The target is the TnpV protein from Fusobacterium.

Target sequence: MRMKKVVLEEREFYQEMVEGKEVYTALIPENFYERQGGKYTIETLKGQKILLPEGIETINLDQILEMEEIKYWGRERVRYLEEENPELLKELMITKELIPHLIAIQEEVEKFIEIEKPKMLKSWGITEEQHPLMSNFQSSLKEIIYQEIIQR

Starting binder sequence: SRAERELARELKEEALELLGEFKAAIRALPRKSGALLEYHEKLAAAVGEARTPEEFRKLIVALDNRIDILRPSKFRSEKTRRAAERGDDDDEF

Co-folded model of the target and the binder:
Amino acid sequence: MRMKKVVLEEREFYQEMVEGKEVYTALIPENFYERQGGKYTIETLKGQKILLPEGIETINLDQILEMEEIKYWGRERVRYLEEENPELLKELMITKELIPHLIAIQEEVEKFIEIEKPKMLKSWGITEEQHPLMSNFQSSLKEIIYQEIIQR
Amino acid sequence: SRAERELARELKEEALELLGEFKAAIRALPRKSGALLEYHEKLAAAVGEARTPEEFRKLIVALDNRIDILRPSKFRSEKTRRAAERGDDDDEF
């Protein structure tokens, strides 16, 4: 095997032979690196050359969950998929469809709240922000969002 | 160059080996996934069309990352659990 994954100082690298010498290529999530506009270069780690590849695809779930675009409901969708439908999560990650999927879920929640929250407030008789039932209302709205959008 | 062509050949052999591993991992899933098999075919075509060591390195990383996702213990990893437990989110309502 030409390239072999190794761990150096708690970082993952690919080890390969280049012109008779060991060269290490760092593993960096593609999505993260592309957002930073960076290129990979050769650098030295403990006297060994490290090849940092350009344009690595990002399919690291931790990095996706840290994106500014991924909000509370997107993270809750991932949590649900991990627990109840890990096969779909794997498909979305592998095919590079997870980010669009999470954004679509978040947009659906936004639309649901925009349309249904005013109706529910009226139905509950809540006319002011400091209403005694506001906490119960928020919990109820959240439960509906989970059932109708997040957990489907 | 001769050295570059030899390196590309070696990296292509590794990419082909990983294509087989990726396909085997897909077939080991509890349910058949047409989407994953289709994606495997896209990567296989890319391996066949690649020429340079750099092209093969990118494909090797792409394949290895996808094989890693399909490993049985991936979604119970502490990294994934820690990200989901962070809890400092903006609540939209």

Every structure and every effect on binding described here came from computation, and none was measured in an experiment.

## Candidate 1: A62K

Set against the starting design, A62K was predicted to underperform by a wide margin. The binder's Ala62, in helix 3, had only grazed the target's Glu57, and with lysine there the complex could not be modelled with confidence. A positive charge near that glutamate might have looked attractive, but the site probably lacked room for a long side chain. Ala62 stayed.

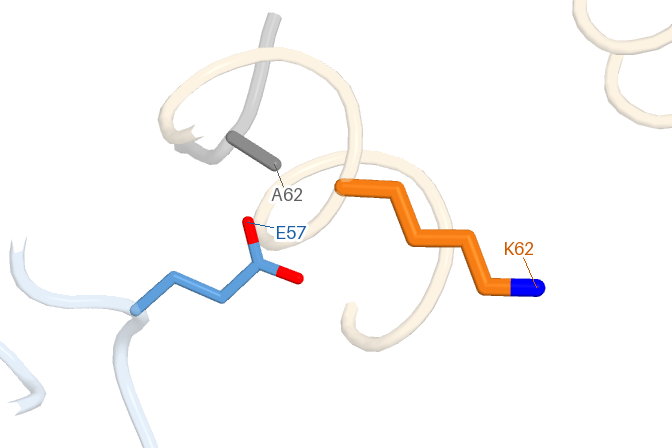
A62K laid onto the earlier design's pose near the target's Glu57, with the old side chain in gray, the new one in orange and target residues in blue. Dashes in these pictures mark polar contacts in a single prediction; the text follows the consensus of the predictions, so the two can differ.

## Candidate 2: R76E

With R76E in place, the starting design was outperformed as a predicted binder. Neither arginine nor glutamate at this position in the binder's helix 4 made steady contact with the target. The pose shifted, however: the binder's Phe75 gained packing on the target's Pro86, and its Lys79 on the target's Glu82, although its Glu78 came close to the like-charged target residue Asp62.

The benefit therefore seemed indirect, perhaps because the charge reversal changed how this end of the binder settled. R76E was carried forward.

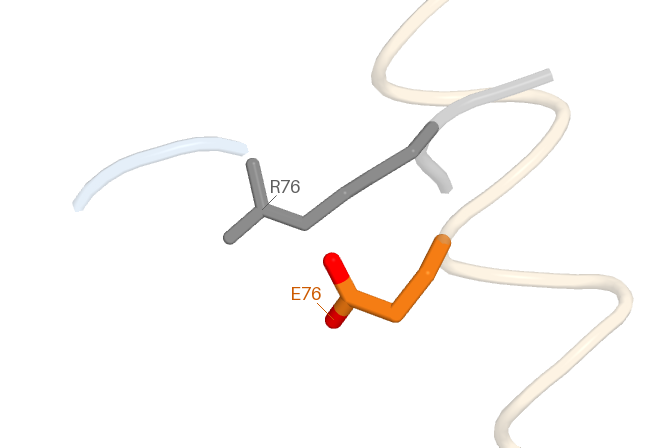
R76E in close-up, with no target residue near enough to be drawn.

## Candidate 3: I69M

The computed result for I69M was much weaker binding than the best design so far. The binder's Ile69, in helix 3, had packed against the target's Ile59, Lys90, Met93 and Ile94. Methionine kept the other partners but lost Lys90, as did the neighbouring binder residue Leu70. A new hydrogen bond from the binder's Lys79 to the backbone of the target's Glu82 did not compensate.

Both side chains are hydrophobic, so the likely difference was shape, with branched isoleucine fitting this patch better than a flexible, unbranched chain. Ile69 was retained.

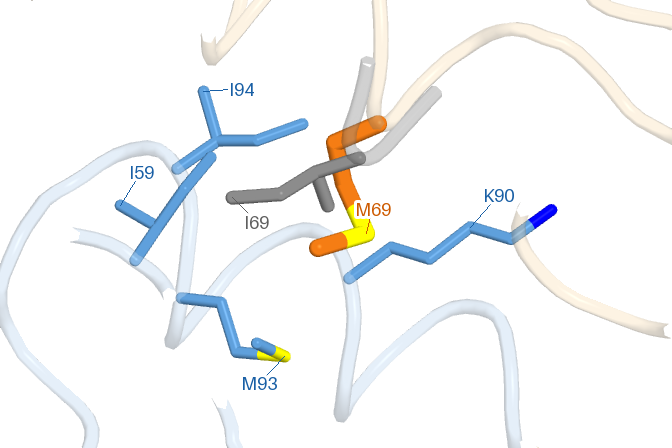
I69M among the target's Ile59, Lys90, Met93 and Ile94.

## Candidate 4: V61T

As a variant of the best design so far, V61T was a far weaker predicted binder. The binder's Val61, in helix 3, had rested on Tyr14 in a target strand, whereas threonine held no steady contact. The pose moved, and the binder's Leu11 and Arg57 came off the target's Met3, while its Glu14 came off the target's Arg2.

Threonine is nearly the shape of valine, with a hydroxyl replacing a methyl, which suggested that this spot needed a nonpolar surface. The swap was dropped.

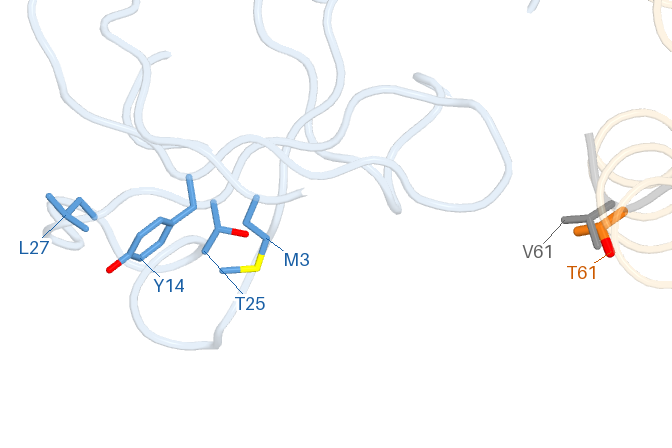
V61T with the target's Met3, Tyr14, Thr25 and Leu27.

## Candidate 5: E92Q

E92Q roughly matched the best design so far in predicted binding. Glu92, in the binder's C-terminal tail, had packed on the target's Tyr72, and glutamine made no lasting contact. Neither that contact nor the negative charge appeared to contribute much. The swap was not adopted.

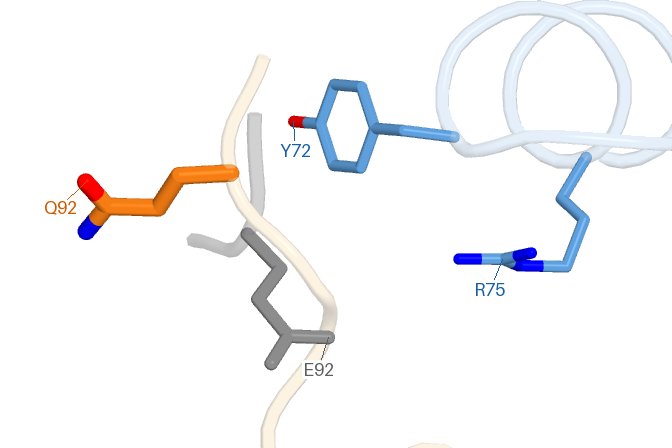
E92Q near the target's Tyr72 and Arg75.

## Candidate 6: R66Y

Once R66Y was introduced, the best design so far was surpassed in predicted binding. The binder's Arg66, in helix 3, had formed a salt bridge with the target's Glu57, packed on Ile59 and Ile94, and hydrogen-bonded to the Ile94 backbone. Tyrosine instead packed on Glu57 and Ile94 and hydrogen-bonded to the Glu57 backbone and to Lys96.

In binder helix 2, Ala35 gained packing on the target's Glu91, and Tyr39 traded the target's Thr95 for packing on Ile94 and a hydrogen bond to Lys96. The binder's Glu14 lost its packing on the target's Arg2, and its Asp68 lost a salt bridge to the target's Lys5.

A ring with a polar tip plausibly suited this mix of hydrophobic surface and hydrogen-bonding groups better than a charge did. R66Y was carried forward alongside R76E.

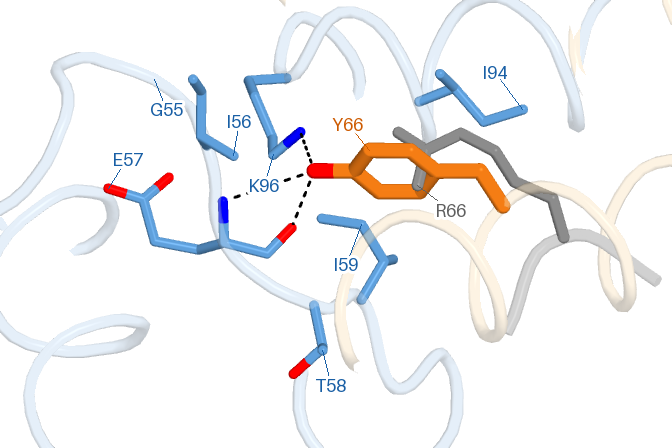
R66Y beside the target's Gly55 to Ile59 stretch, Ile94 and Lys96.

## Candidate 7: Y66W

For Y66W, the computation gave far weaker binding. Where the binder's Tyr66 had linked the target's Glu57, Ile94 and Lys96, tryptophan yielded no reliable bound arrangement. Being aromatic was evidently not enough: the larger ring system may not have fitted, and it lacks tyrosine's hydroxyl. Tyr66 remained.

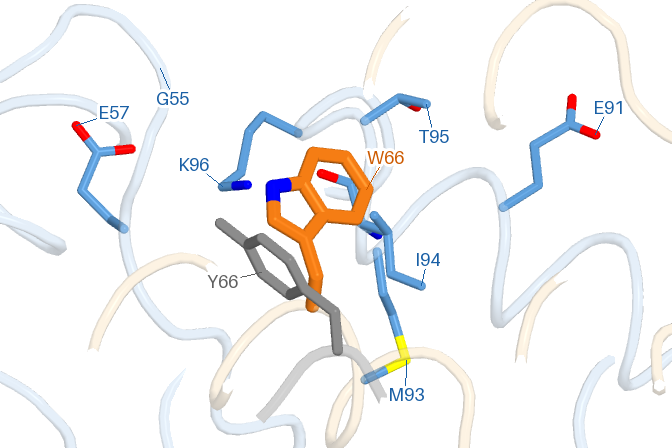
Y66W laid onto the earlier design's pose, with target residues including Glu57, Ile94 and Lys96.

## Candidate 8: Y66A

Y66A was modelled as a weaker binder than the best design so far. Alanine still touched the target's Ile94 but gave up Glu57 and Lys96. The binder's Pro30 and Ala35 left the target's Glu87 and Glu91, and its Asn65 lost a hydrogen bond to the target's Ile59 backbone. The binder's Tyr39 and Asp68 regained the target's Thr95 and Lys5, respectively, but the binder's Lys74 also approached that like-charged lysine.

The penalty was milder than with tryptophan, suggesting that underfilling the site cost less than overfilling it. Tyrosine was kept.

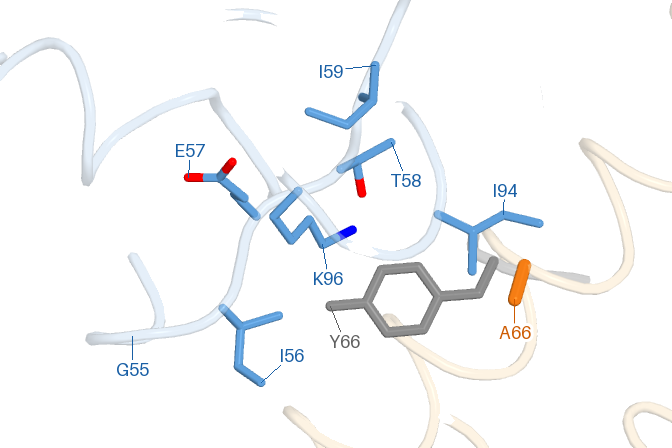
Y66A with the target's Gly55 to Ile59 stretch, Ile94 and Lys96.

## Candidate 9: F75H

Compared with the best design so far, F75H was predicted to perform about equally. Phe75, in the binder loop after helix 3, had packed on the target's Leu61, Glu82, Pro86, Leu89 and Lys90. Histidine instead packed against and hydrogen-bonded to the target's Glu83.

The binder's Lys58 gained the target's Ile50, while its Arg71 lost a backbone hydrogen bond to the target's Lys90 and its Lys79 left Glu83. Either the new contacts offset the old, or the phenyl ring mattered less than it appeared to. The swap was not taken up.

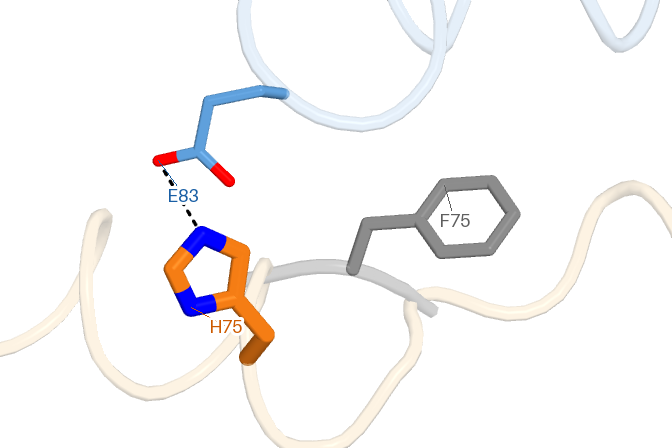
F75H near the target's Glu83, with the old binder laid onto the new pose.

## Candidate 10: F75A

With F75A, the best design so far was approximately matched as a predicted binder. Alanine kept none of the packing made by the binder's Phe75, and the same Arg71 and Lys79 contacts disappeared as with histidine. The binder's Glu76, however, now packed on the target's Pro86 and formed a salt bridge with Lys90.

Taken together, the two swaps suggested an adaptable loop whose ring was dispensable despite its extensive contacts. Phe75 stayed, as neither offered a gain.

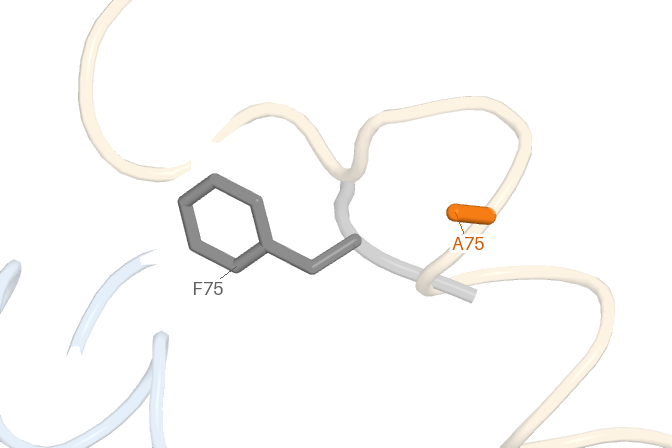
F75A with the old binder laid onto the new pose and no target residue close enough to draw.

## Candidate 11: K42R

Computed binding for K42R was essentially unaltered. The binder's Lys42, in helix 2, had no steady partner, whereas arginine reached the backbone of the target's Glu54 with a hydrogen bond. The binder's Ala46 and its own Glu54 gained packing on the target's Pro53 and Ile50, respectively, while its Lys79 left the target's Glu83.

A hydrogen bond at the rim competes with water, which may explain why it added so little. Lys42 was retained.

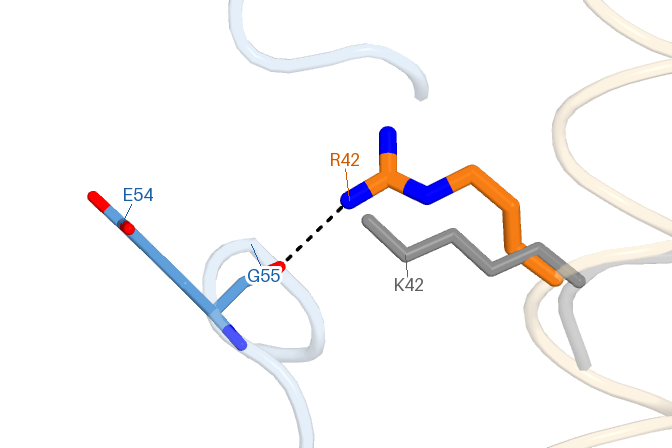
K42R beside the target's Glu54 and Gly55.

## Candidate 12: D64N

As a variant of the best design so far, D64N was predicted to bind about as well. The binder's Asp64, in helix 3, had made a salt bridge to the target's Lys5 and both hydrogen-bonded to and packed on Tyr14. Asparagine kept only the packing. The binder's Val61 also lost Tyr14, while its Tyr39 gained the target's Thr95.

These polar bonds may have done little more than repay the cost of stripping water from a charge. The swap was not adopted.

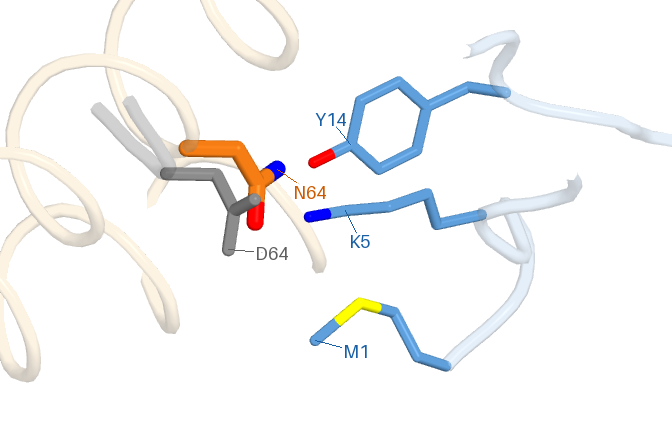
D64N with the target's Met1, Lys5 and Tyr14.

## Candidate 13: L70D

L70D fell far short of the best design so far in predicted binding. The binder's Leu70, at the end of helix 3, had packed on the target's Lys90 and Ile94, and aspartate left no dependable model of the complex.

Although Lys90 offered an opposite charge, leucine had probably been using its hydrocarbon stem. A short carboxylate would cover that stem and Ile94 poorly and be costly to bury. Leu70 stayed.

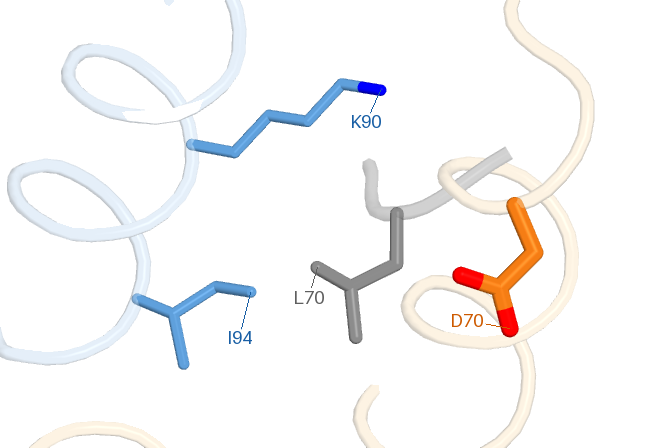
L70D laid onto the earlier design's pose, next to the target's Lys90 and Ile94.

## Candidate 14: E10Q

Introducing E10Q left the best design so far about equalled in predicted binding. The binder's Glu10, in helix 1, had formed a salt bridge with the target's Arg2, and glutamine simply packed against it. The binder's Ile60 also lost contact with the target's Met3. This ion pair near the target's N-terminus was probably too exposed to count for much. The swap was not kept.

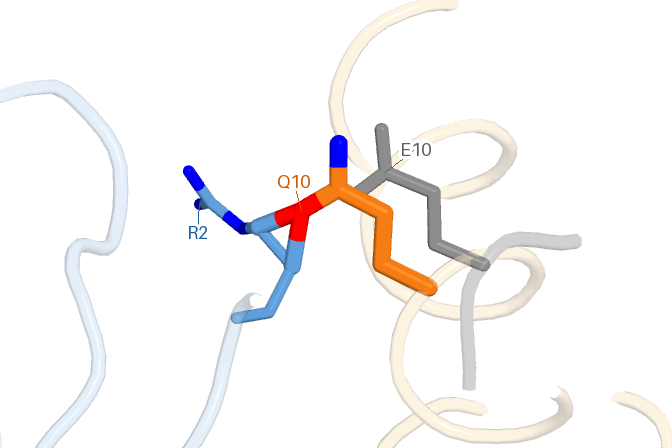
E10Q beside the target's Arg2.

## Candidate 15: E78D

The computed outcome for E78D was little change in binding. The binder's Glu78, in helix 4, had no consistent target contact, while aspartate lay near the like-charged target residue Glu82. The binder's Ala46 and Leu59 picked up packing on the target's Pro53 and Leu52, respectively. Any repulsion seemed to be mild or offset, and Glu78 remained.

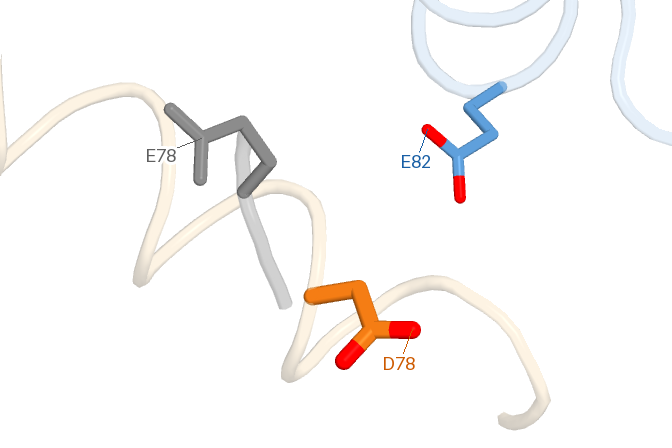
E78D near the target's Glu82, with the old binder laid onto the new pose.

## Candidate 16: N65K

N65K was modelled as a much weaker binder than the best design so far. The binder's Asn65, in helix 3, had packed on the target's Thr58 and hydrogen-bonded to the backbone of Ile59. Lysine preserved the packing but not the bond.

With no other contacts changing, the likely explanation was that a short amide could satisfy this stretch of target backbone in a way that a long, charged chain could not. Asn65 was retained.

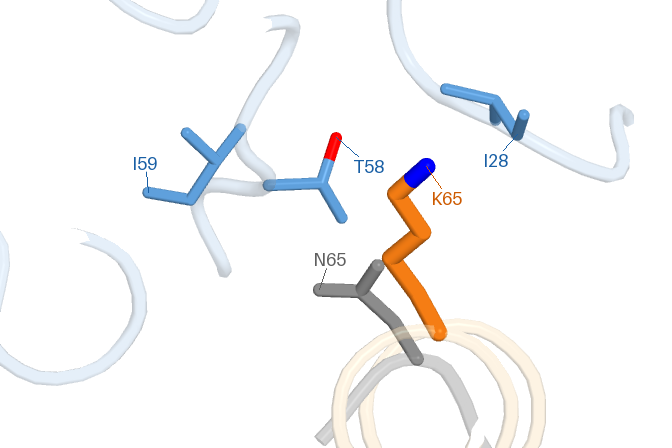
N65K with the target's Ile28, Thr58 and Ile59.

## Candidate 17: N65Y

Measured only by prediction, N65Y underperformed the best design so far by a large margin. Tyrosine packed on the target's Leu27 and Asn60 as well as Thr58, but it too lost the hydrogen bond to the Ile59 backbone. The binder's Glu14, Tyr39 and Lys58 gained contacts with the target's Arg2, Thr95 and Glu54, respectively, while its Arg71 and Phe75 lost the target's Lys90 and Leu61.

Chemically different replacements had now fared poorly while losing the same bond, pointing to that bond and to asparagine's compact size as what mattered. The swap was dropped.

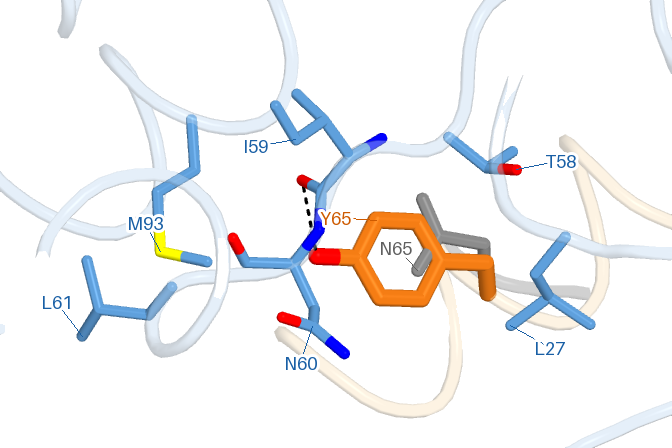
N65Y among target residues including Leu27, Thr58, Ile59 and Asn60.

## Candidate 18: L59Y

With L59Y, predicted binding was on a par with the best design so far. Leucine and tyrosine at this position in binder helix 3 both packed on the target's Ile56, and the only loss was between the binder's distant Lys79 and the target's Glu83. The site seemed to accommodate a ring without rewarding it, so Leu59 stayed.

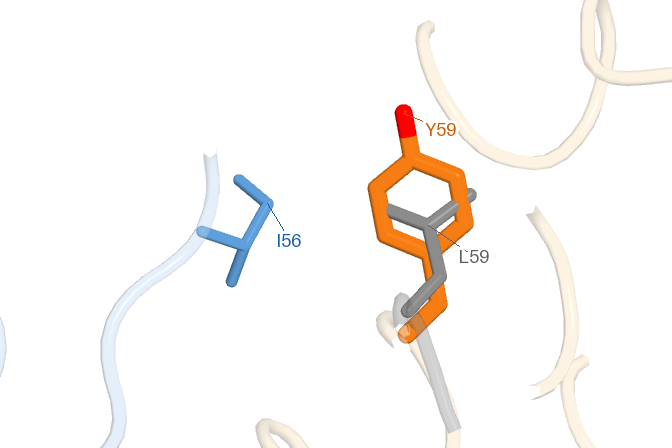
L59Y against the target's Ile56.

## The best design and what the target favored

The best design overall was candidate 6, carrying R66Y/R76E. It was predicted to bind far better than the starting design, and its interface was modelled with confidence.

Final binder sequence: SRAERELARELKEEALELLGEFKAAIRALPRKSGALLEYHEKLAAAVGEARTPEEFRKLIVALDNYIDILRPSKFESEKTRRAAERGDDDDEF

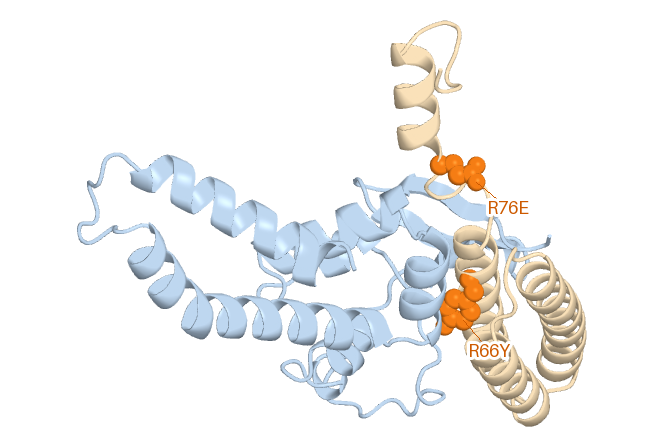
The final complex, with the target in pale blue, the binder in pale orange and the side chains that differ from the start as orange spheres.

The predictions pointed to binder helix 3 as the core of the interface. They favored nonpolar Val61 against the target's Tyr14, Thr25 and Leu27, and branched hydrophobic Ile69 and Leu70 against the target's Lys90 and Ile94, with Ile69 also reaching Met93. Along the target's Glu57 to Ile59 loop, they favored small Ala62, compact Asn65 bonded to the backbone, and Tyr66 linking Glu57 to Ile94 and Lys96. Glutamate was preferred over arginine at binder position 76, apparently through an indirect effect on the pose.

The predictions were largely indifferent to the swaps tried at binder positions 10, 42, 59, 64, 75, 78 and 92, even those that removed a salt bridge or extensive packing. What they disfavored was disturbing the close fit of helix 3: polarity at 61 or 70, a long charged chain at 62, larger side chains at 65, tryptophan or alanine at 66, and an unbranched chain at 69.